# Designing a nanobody against a YCII-related domain-containing protein

The target was a YCII-related domain-containing protein from Chitinibacteraceae.

Target sequence: MRYIVRFHDRPDTAALRHEVLAAHLAWLEQHRDQVLVAGSLWPEAAERAEGGLWIVEADSEAAIRDWMQTDPFWTCGLRASVEIFRWRKAFPERNVAV

Starting nanobody, numbered sequentially along the chain: QVKLQESGGGLVQPGGSLRLSCASSVPVTEFYGMGWYRQAPGKQRELVAGIEFNGGTVYADSVKGRFTISRDDAKNTVFLQMNSLTTEDTAVYYCNAFRWLNGRIQIYWGQGTQVTVSS

Here is the predicted structure of the unmutated complex.
Amino acid sequence: MRYIVRFHDRPDTAALRHEVLAAHLAWLEQHRDQVLVAGSLWPEAAERAEGGLWIVEADSEAAIRDWMQTDPFWTCGLRASVEIFRWRKAFPERNVAV
Amino acid sequence: QVKLQESGGGLVQPGGSLRLSCASSVPVTEFYGMGWYRQAPGKQRELVAGIEFNGGTVYADSVKGRFTISRDDAKNTVFLQMNSLTTEDTAVYYCNAFRWLNGRIQIYWGQGTQVTVSS
Repeated sequence: MRYIVRFHDRPDTAALRHEVLAAHLAWLEQHRDQVLVAGSLWPEAAERAEGGLWIVEADSEAAIRDWMQTDPFWTCGLRASVEIFRWRKAFPERNVAV
Repeated sequence: QVKLQESGGGLVQPGGSLRLSCASSVPVTEFYGMGWYRQAPGKQRELVAGIEFNGGTVYADSVKGRFTISRDDAKNTVFLQMNSLTTEDTAVYYCNAFRWLNGRIQIYWGQGTQVTVSS
């Protein structure tokens, strides 16, 4: 089942994010079969990321919440909150490289 | 093998300026992020300033407004301009970088350069 996972970051964490980013990228590679797409969210005028977005393949929201807890961005305290949604394409036959 | 070589450290009076350089043996555009860390005697290593491949920069609160990190892709070098130095800035400064290569994150450190702020 396909999910969107949206993270909101705590304020004043840009240095923490920079320090942990390499470990986070390694974790994403280890979970590439679940986290199919990952990226940072930048408000239009922001000079730093304020959140993250994943496209995930998983059996349930509960499964996502279980294994995401080992993500260095989660364990270091960068993420203030997470929202998880089931996601469905509006046009199932359209495929776009991201 | 990737090598990071710091230079530009030395002795400077309070209120003075220094510019640190970190030369990379590979294009700096290959790194997801680069940065400057420092370690004073008896203290843990701390991030001073960082620069990410998208151009974003970060600074420790203690150096904000006084230090500037920049990247020169043509010279394969990252700089740290340090202005208005105080004795609290005395430390060994280390260059750090990381990149994605061969399906893995690889992390590199320079050997460090001493900065001493003393009258």

All structures and binding effects described here were computed, and none has been tested experimentally.

## G50E/G103R

Binder G50 in CDR2 grazed target H18, and G103 in CDR3 grazed target E29. Compared with the starting sequence, the G50E/G103R variant was predicted to bind far worse. No reliable binding pose emerged. Glycine has no side chain, so either large, charged replacement may have crowded the interface.

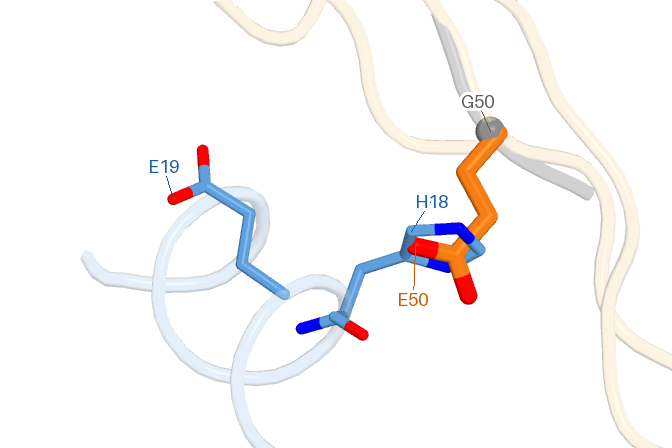
G50E overlaid on the parent pose near target H18 and E19, with the old side chain gray, the new one orange and target residues blue. Each close-up shows one of several predicted models, with close polar atoms joined by dashes; the text counts only contacts that most of the models share.

## G33D/G35S

Binder G33 and G35, both in CDR1, lay at the edge of contact with target H18. The predicted effect of G33D/G35S was negligible, and the parent sequence was kept. Both new residues hydrogen-bonded to H18, and binder F98 gained contact with target L25. The new bonds may only have repaid the cost of removing water from polar groups.

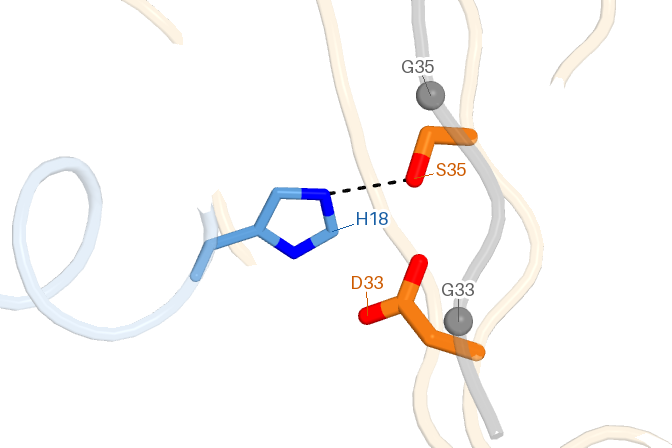
G33D/G35S beside target H18.

## E52W/I105M

Binder E52 in CDR2 formed a salt bridge with target R17, while I105 in CDR3 rested against target A22, L25 and A26. The E52W/I105M variant lost predicted affinity and was discarded. Its placement was uncertain. Tryptophan cannot replace the negative charge, and flexible methionine may have fitted the helix less snugly than isoleucine.

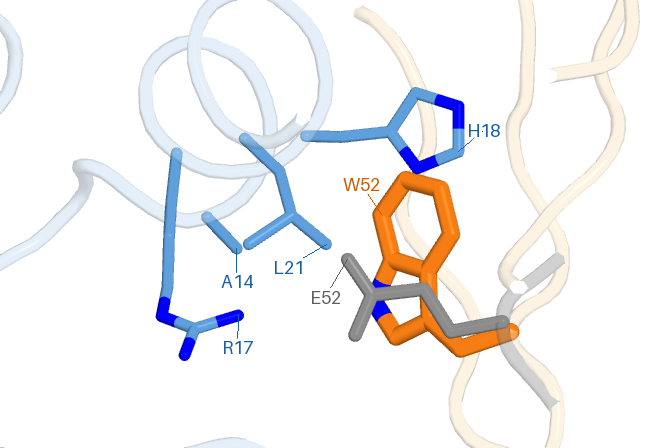
E52W overlaid on the parent pose near target A14, R17, H18 and L21.

## V58M/F98R

Binder V58 in CDR2 touched target A14, A15 and H18, and F98 in CDR3 covered target L21 and A22. Under V58M/F98R, computed affinity fell sharply, leaving no dependable pose. Arginine would bring a charge to a nonpolar patch, and methionine may have been too long for position 58.

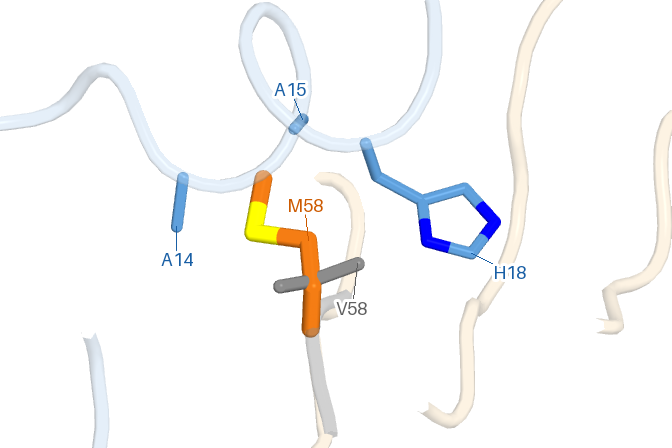
V58M overlaid on the parent pose near target A14, A15 and H18.

## M34L/E52N

Binder M34 in CDR1 hydrogen-bonded to target H18 through its backbone, and E52 paired with target R17. The M34L/E52N variant was predicted to bind worse than the parent sequence, and it could not be placed with confidence. Leucine retains the backbone groups, whereas asparagine loses the charge, making the missing salt bridge the likelier cause.

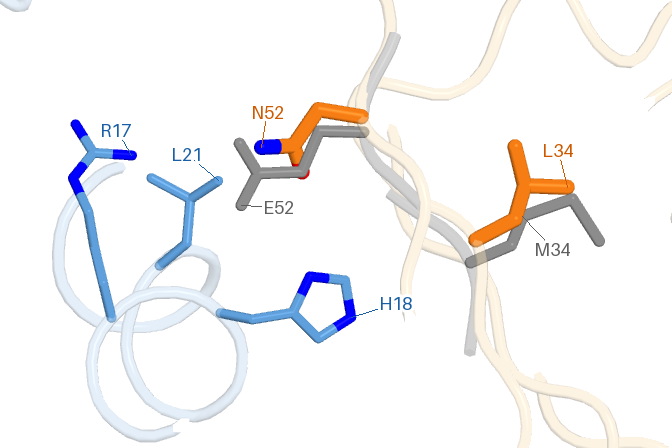
M34L/E52N with target R17, H18 and L21.

## Y32A/G56E/F98G

Binder Y32 in CDR1 leaned on target L25, G56 in CDR2 skimmed target E47, and F98 covered target L21 and A22. Y32A/G56E/F98G brought a large predicted impairment, with no convincing pose. Removing two aromatic rings probably stripped away hydrophobic packing, and the added glutamate may have repelled E47.

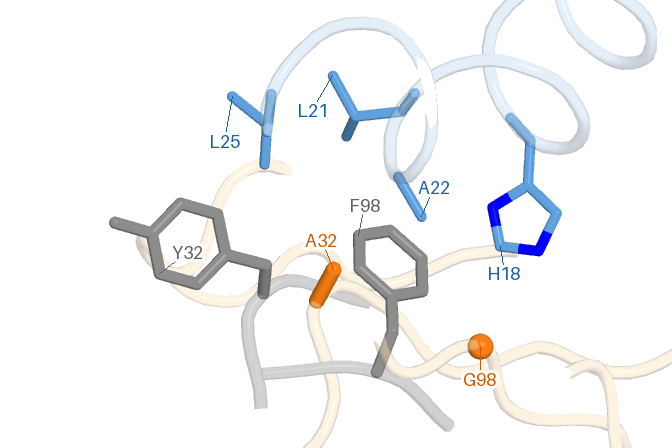
Y32A and F98G with target H18, L21, A22 and L25.

## G50K/G103H/I105H

Binder G50 and G103 were marginally in contact with target H18 and E29, respectively, and I105 lay on target A22, L25 and A26. The G50K/G103H/I105H variant lost much of its predicted affinity. No trustworthy pose was found. Plausible causes included crowding at either former glycine and a polar histidine on a nonpolar surface.

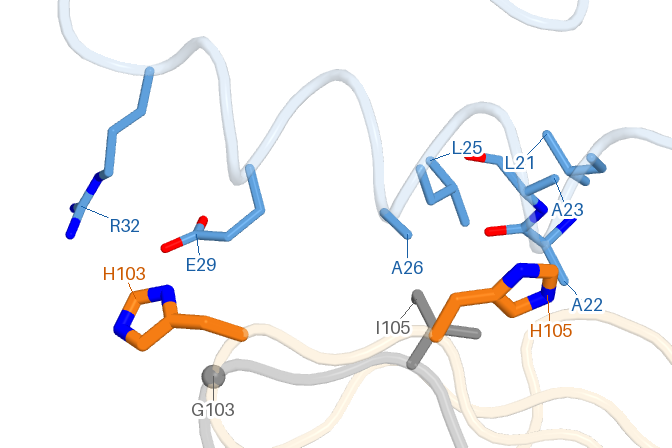
G103H and I105H overlaid on the parent pose along target L21, A22, L25, A26 and E29.

## Y32I/T57I/W100L

Binder Y32 touched target L25, T57 in CDR2 had no consistent partner, and W100 in CDR3 rested on target E29. Under Y32I/T57I/W100L, predicted affinity rose, and this variant became the parent sequence.

I32 reached target L21 and A22 as well as L25, L100 settled on target A26, and I57 brushed target E47 and R48. Binder E52 also gained contact with L21. Compact aliphatic side chains may have suited this alanine- and leucine-rich helix better than the two bulky rings, although no substitution was tested alone.

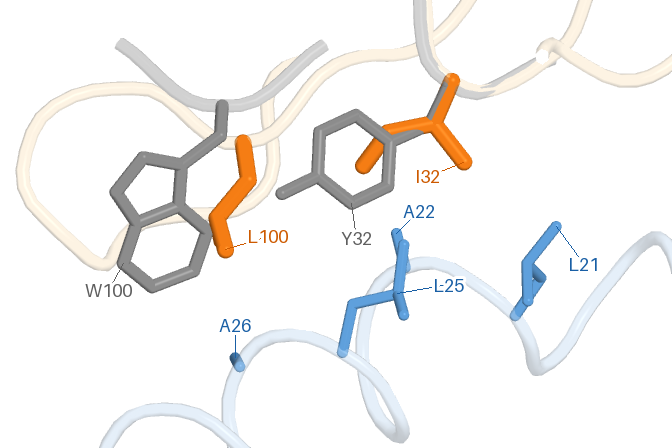
Y32I and W100L with target L21, A22, L25 and A26, the old binder overlaid on the new pose.

## G50M/I51F

Binder G50 and I51 in CDR2 each made only glancing contact with target H18. Against the new parent sequence, the G50M/I51F variant was predicted to bind far worse and lacked a reliable pose. Even an uncharged side chain may have been too much for position 50, though phenylalanine could also have disturbed the nanobody's own packing.

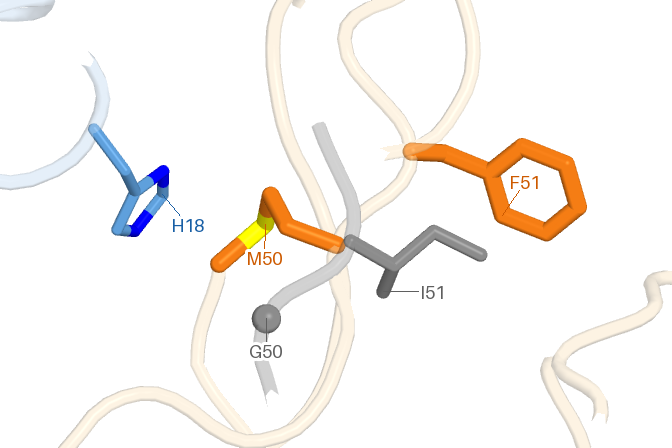
G50M/I51F beside target H18.

## G33E/Y59Q

Binder G33 grazed target H18, while Y59 in CDR2 had no lasting target contact. G33E/Y59Q caused a severe predicted impairment, and the binder's position was unresolved. Aspartate had been tolerated at position 33 in an earlier background, so glutamate's extra length may have mattered, but the loss of tyrosine could also have been responsible.

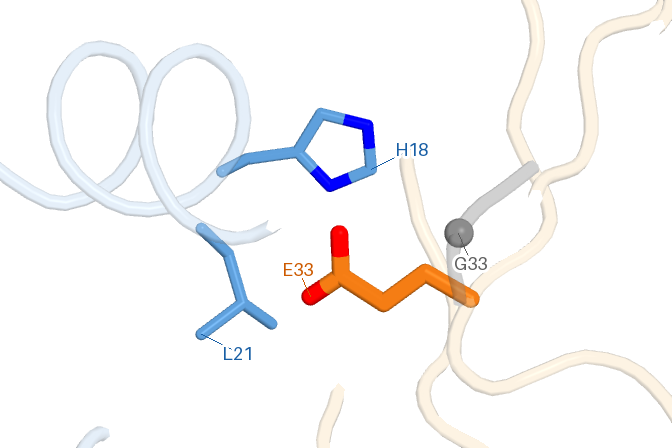
G33E near target H18 and L21.

## I32P/G55D

Binder I32 contacted target L21, A22 and L25, and G55 in CDR2 skimmed target W42. The I32P/G55D variant roughly kept its predicted affinity and was not adopted. P32 retained only L25, while D55 formed a salt bridge with target R17 and a hydrogen bond with target S40. Binder F98 also reached L25. These gains may have offset the reduced packing at position 32.

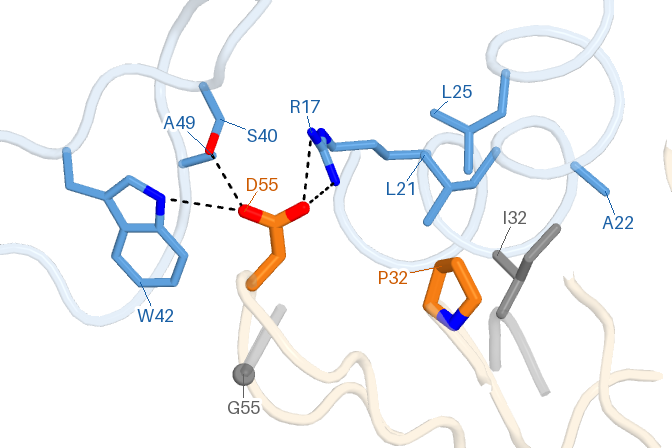
I32P/G55D with target R17, L21, A22, L25, S40 and W42.

## I57L/L100I

Binder I57 brushed target E47 and R48, and L100 lay against target A26. Under I57L/L100I, computed affinity hardly moved, so the parent sequence stayed. L57 made a backbone-to-backbone hydrogen bond with E47, and I100 touched target A22, L25 and A26. Both swaps preserved size and hydrophobicity, which may explain why the extra contacts mattered little.

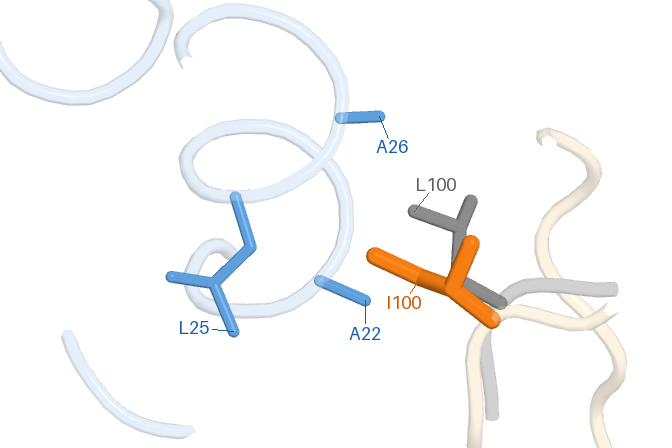
L100I against target A22, L25 and A26.

## V58A/I107E

Binder V58 touched target A14, A15 and H18, while I107 in CDR3 had no stable target contact in this parent sequence. The V58A/I107E variant was predicted to bind better and became the new parent sequence.

A58 touched only A14, and E107 had no steady partner, so the contacts did not explain the gain. Alanine may have eased a tight fit, or glutamate may have better suited an exposed position.

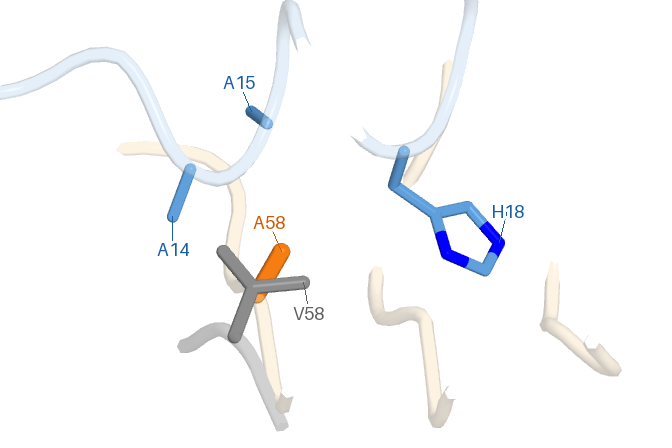
V58A beside target A14, A15 and H18.

## G55A/I105D

Binder G55 skimmed target W42 and E47, and I105 rested on target A22 and A26. The predicted effect of G55A/I105D was an impairment, and it was discarded.

A55 made the same faint contacts, but D105 kept only A22. Binder L47, in the framework, lost target E19, although binder F98 gained target H18 and binder L100 gained target L25 and A26. A charge against the nonpolar helix face was the likeliest liability.

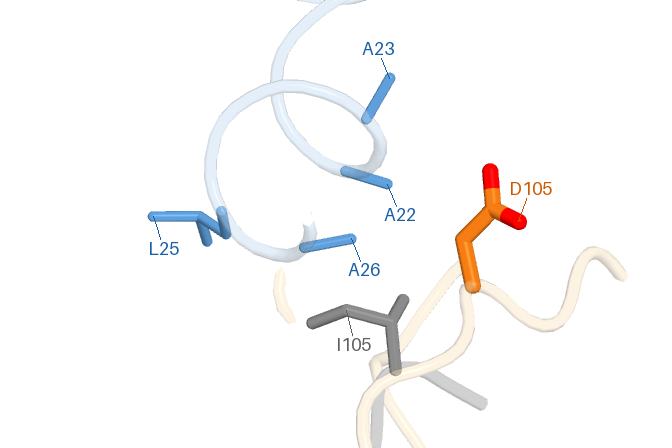
I105D near target A22, A23, L25 and A26.

## G50D/E52K/A58G

Binder G50 grazed target H18, and A58 touched target A14. Binder E52 paired with target R17, hydrogen-bonded to H18 and lay against target L21. The G50D/E52K/A58G variant suffered a large loss of predicted affinity and had no credible pose. Lysine probably repelled R17, while the other substitutions may have crowded position 50 and removed useful packing at 58.

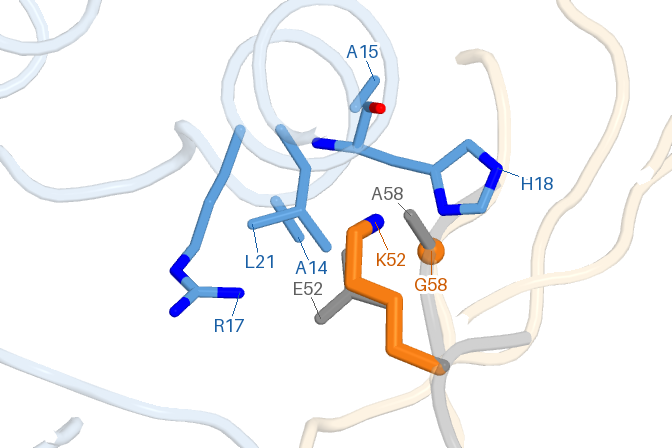
E52K and A58G overlaid on the parent pose near target A14, A15, R17, H18 and L21.

## G35Q/F98L

Binder G35 lay just within reach of target H18, and F98 covered target L21 and A22. Under G35Q/F98L, modeled affinity declined, and the parent sequence was retained.

Q35 hydrogen-bonded to H18, but L98 lost L21. Binder I32 gained A22, and binder E52 and A58 added packing against H18. These additions apparently could not replace the broad phenylalanine ring, though glutamine's bulk may also have hurt.

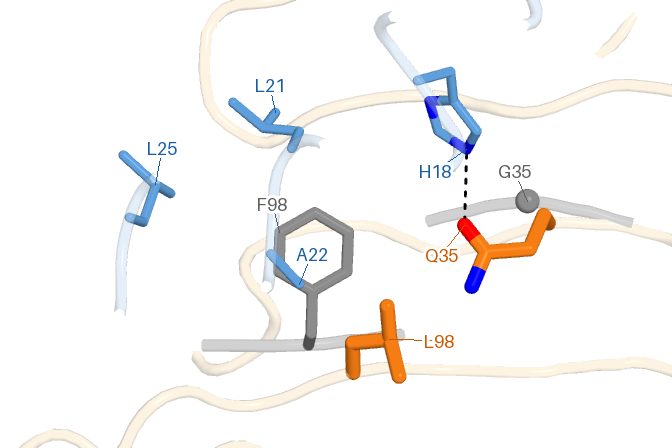
G35Q/F98L with target H18, L21, A22 and L25.

## V28I/F53S

Neither binder V28 in CDR1 nor F53 in CDR2 made sustained contact with the target. The V28I/F53S variant was predicted to bind better and became the parent sequence. Neither new residue made steady contact either, so any explanation was indirect, such as a change in the loops' preferred shapes.

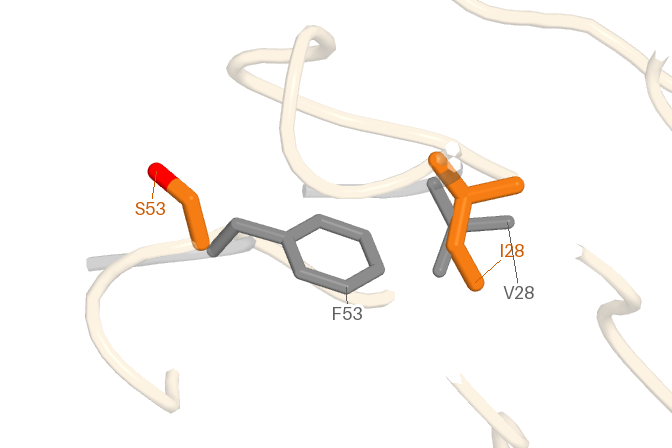
V28I/F53S, with no target residue close enough to be drawn.

## G50S/N54M

Binder G50 grazed target H18, and N54 in CDR2 brushed target S40 and W42. G50S/N54M produced a large predicted impairment, without a reliable pose, and was discarded. Even serine may have been too large for position 50, although methionine at 54 could have disrupted the loop.

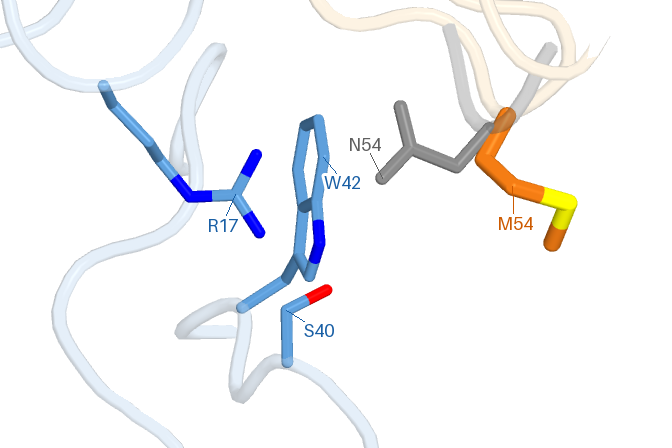
N54M overlaid on the parent pose near target R17, S40 and W42.

## The final design and what the target favors

The best design carried V28I/Y32I/F53S/T57I/V58A/W100L/I107E. It was predicted to bind far better than the starting nanobody, with moderate confidence in the modeled interface.

Final sequence: QVKLQESGGGLVQPGGSLRLSCASSVPITEFIGMGWYRQAPGKQRELVAGIESNGGIAYADSVKGRFTISRDDAKNTVFLQMNSLTTEDTAVYYCNAFRLLNGRIQEYWGQGTQVTVSS

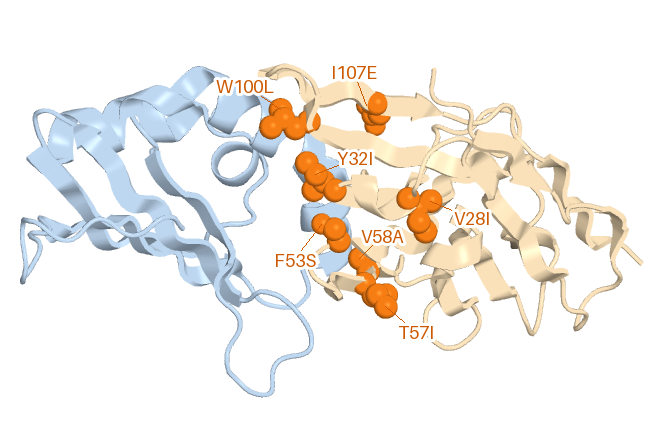
The final complex, with the target pale blue, the binder pale orange and side chains that differ from the start as orange spheres.

The predictions favored nonpolar coverage of the target's helical surface. In the final model, binder F98 covered target L21 and A22, I105 covered target A22, L25 and A26, and I32 touched L25. Binder L100 now rested on target E29. Aliphatic residues suited positions 32 and 100, while every variant that replaced F98 or I105 was predicted to bind worse.

Around target R17 and H18, the predictions favored an acidic binder E52, which bonded to both, and the backbone hydrogen bond from binder M34 to H18. Nearby, binder L47 lay on target A15, H18 and E19, and a small A58 sufficed against target A14.

The models argued against removing the charge at binder position 52, placing charges on the nonpolar patch, or adding any side chain at position 50, where all the replacements tried accompanied large predicted losses. Extra hydrogen bonds did not by themselves signal improvement. Because substitutions were always made in groups, these preferences remained inferences about individual positions.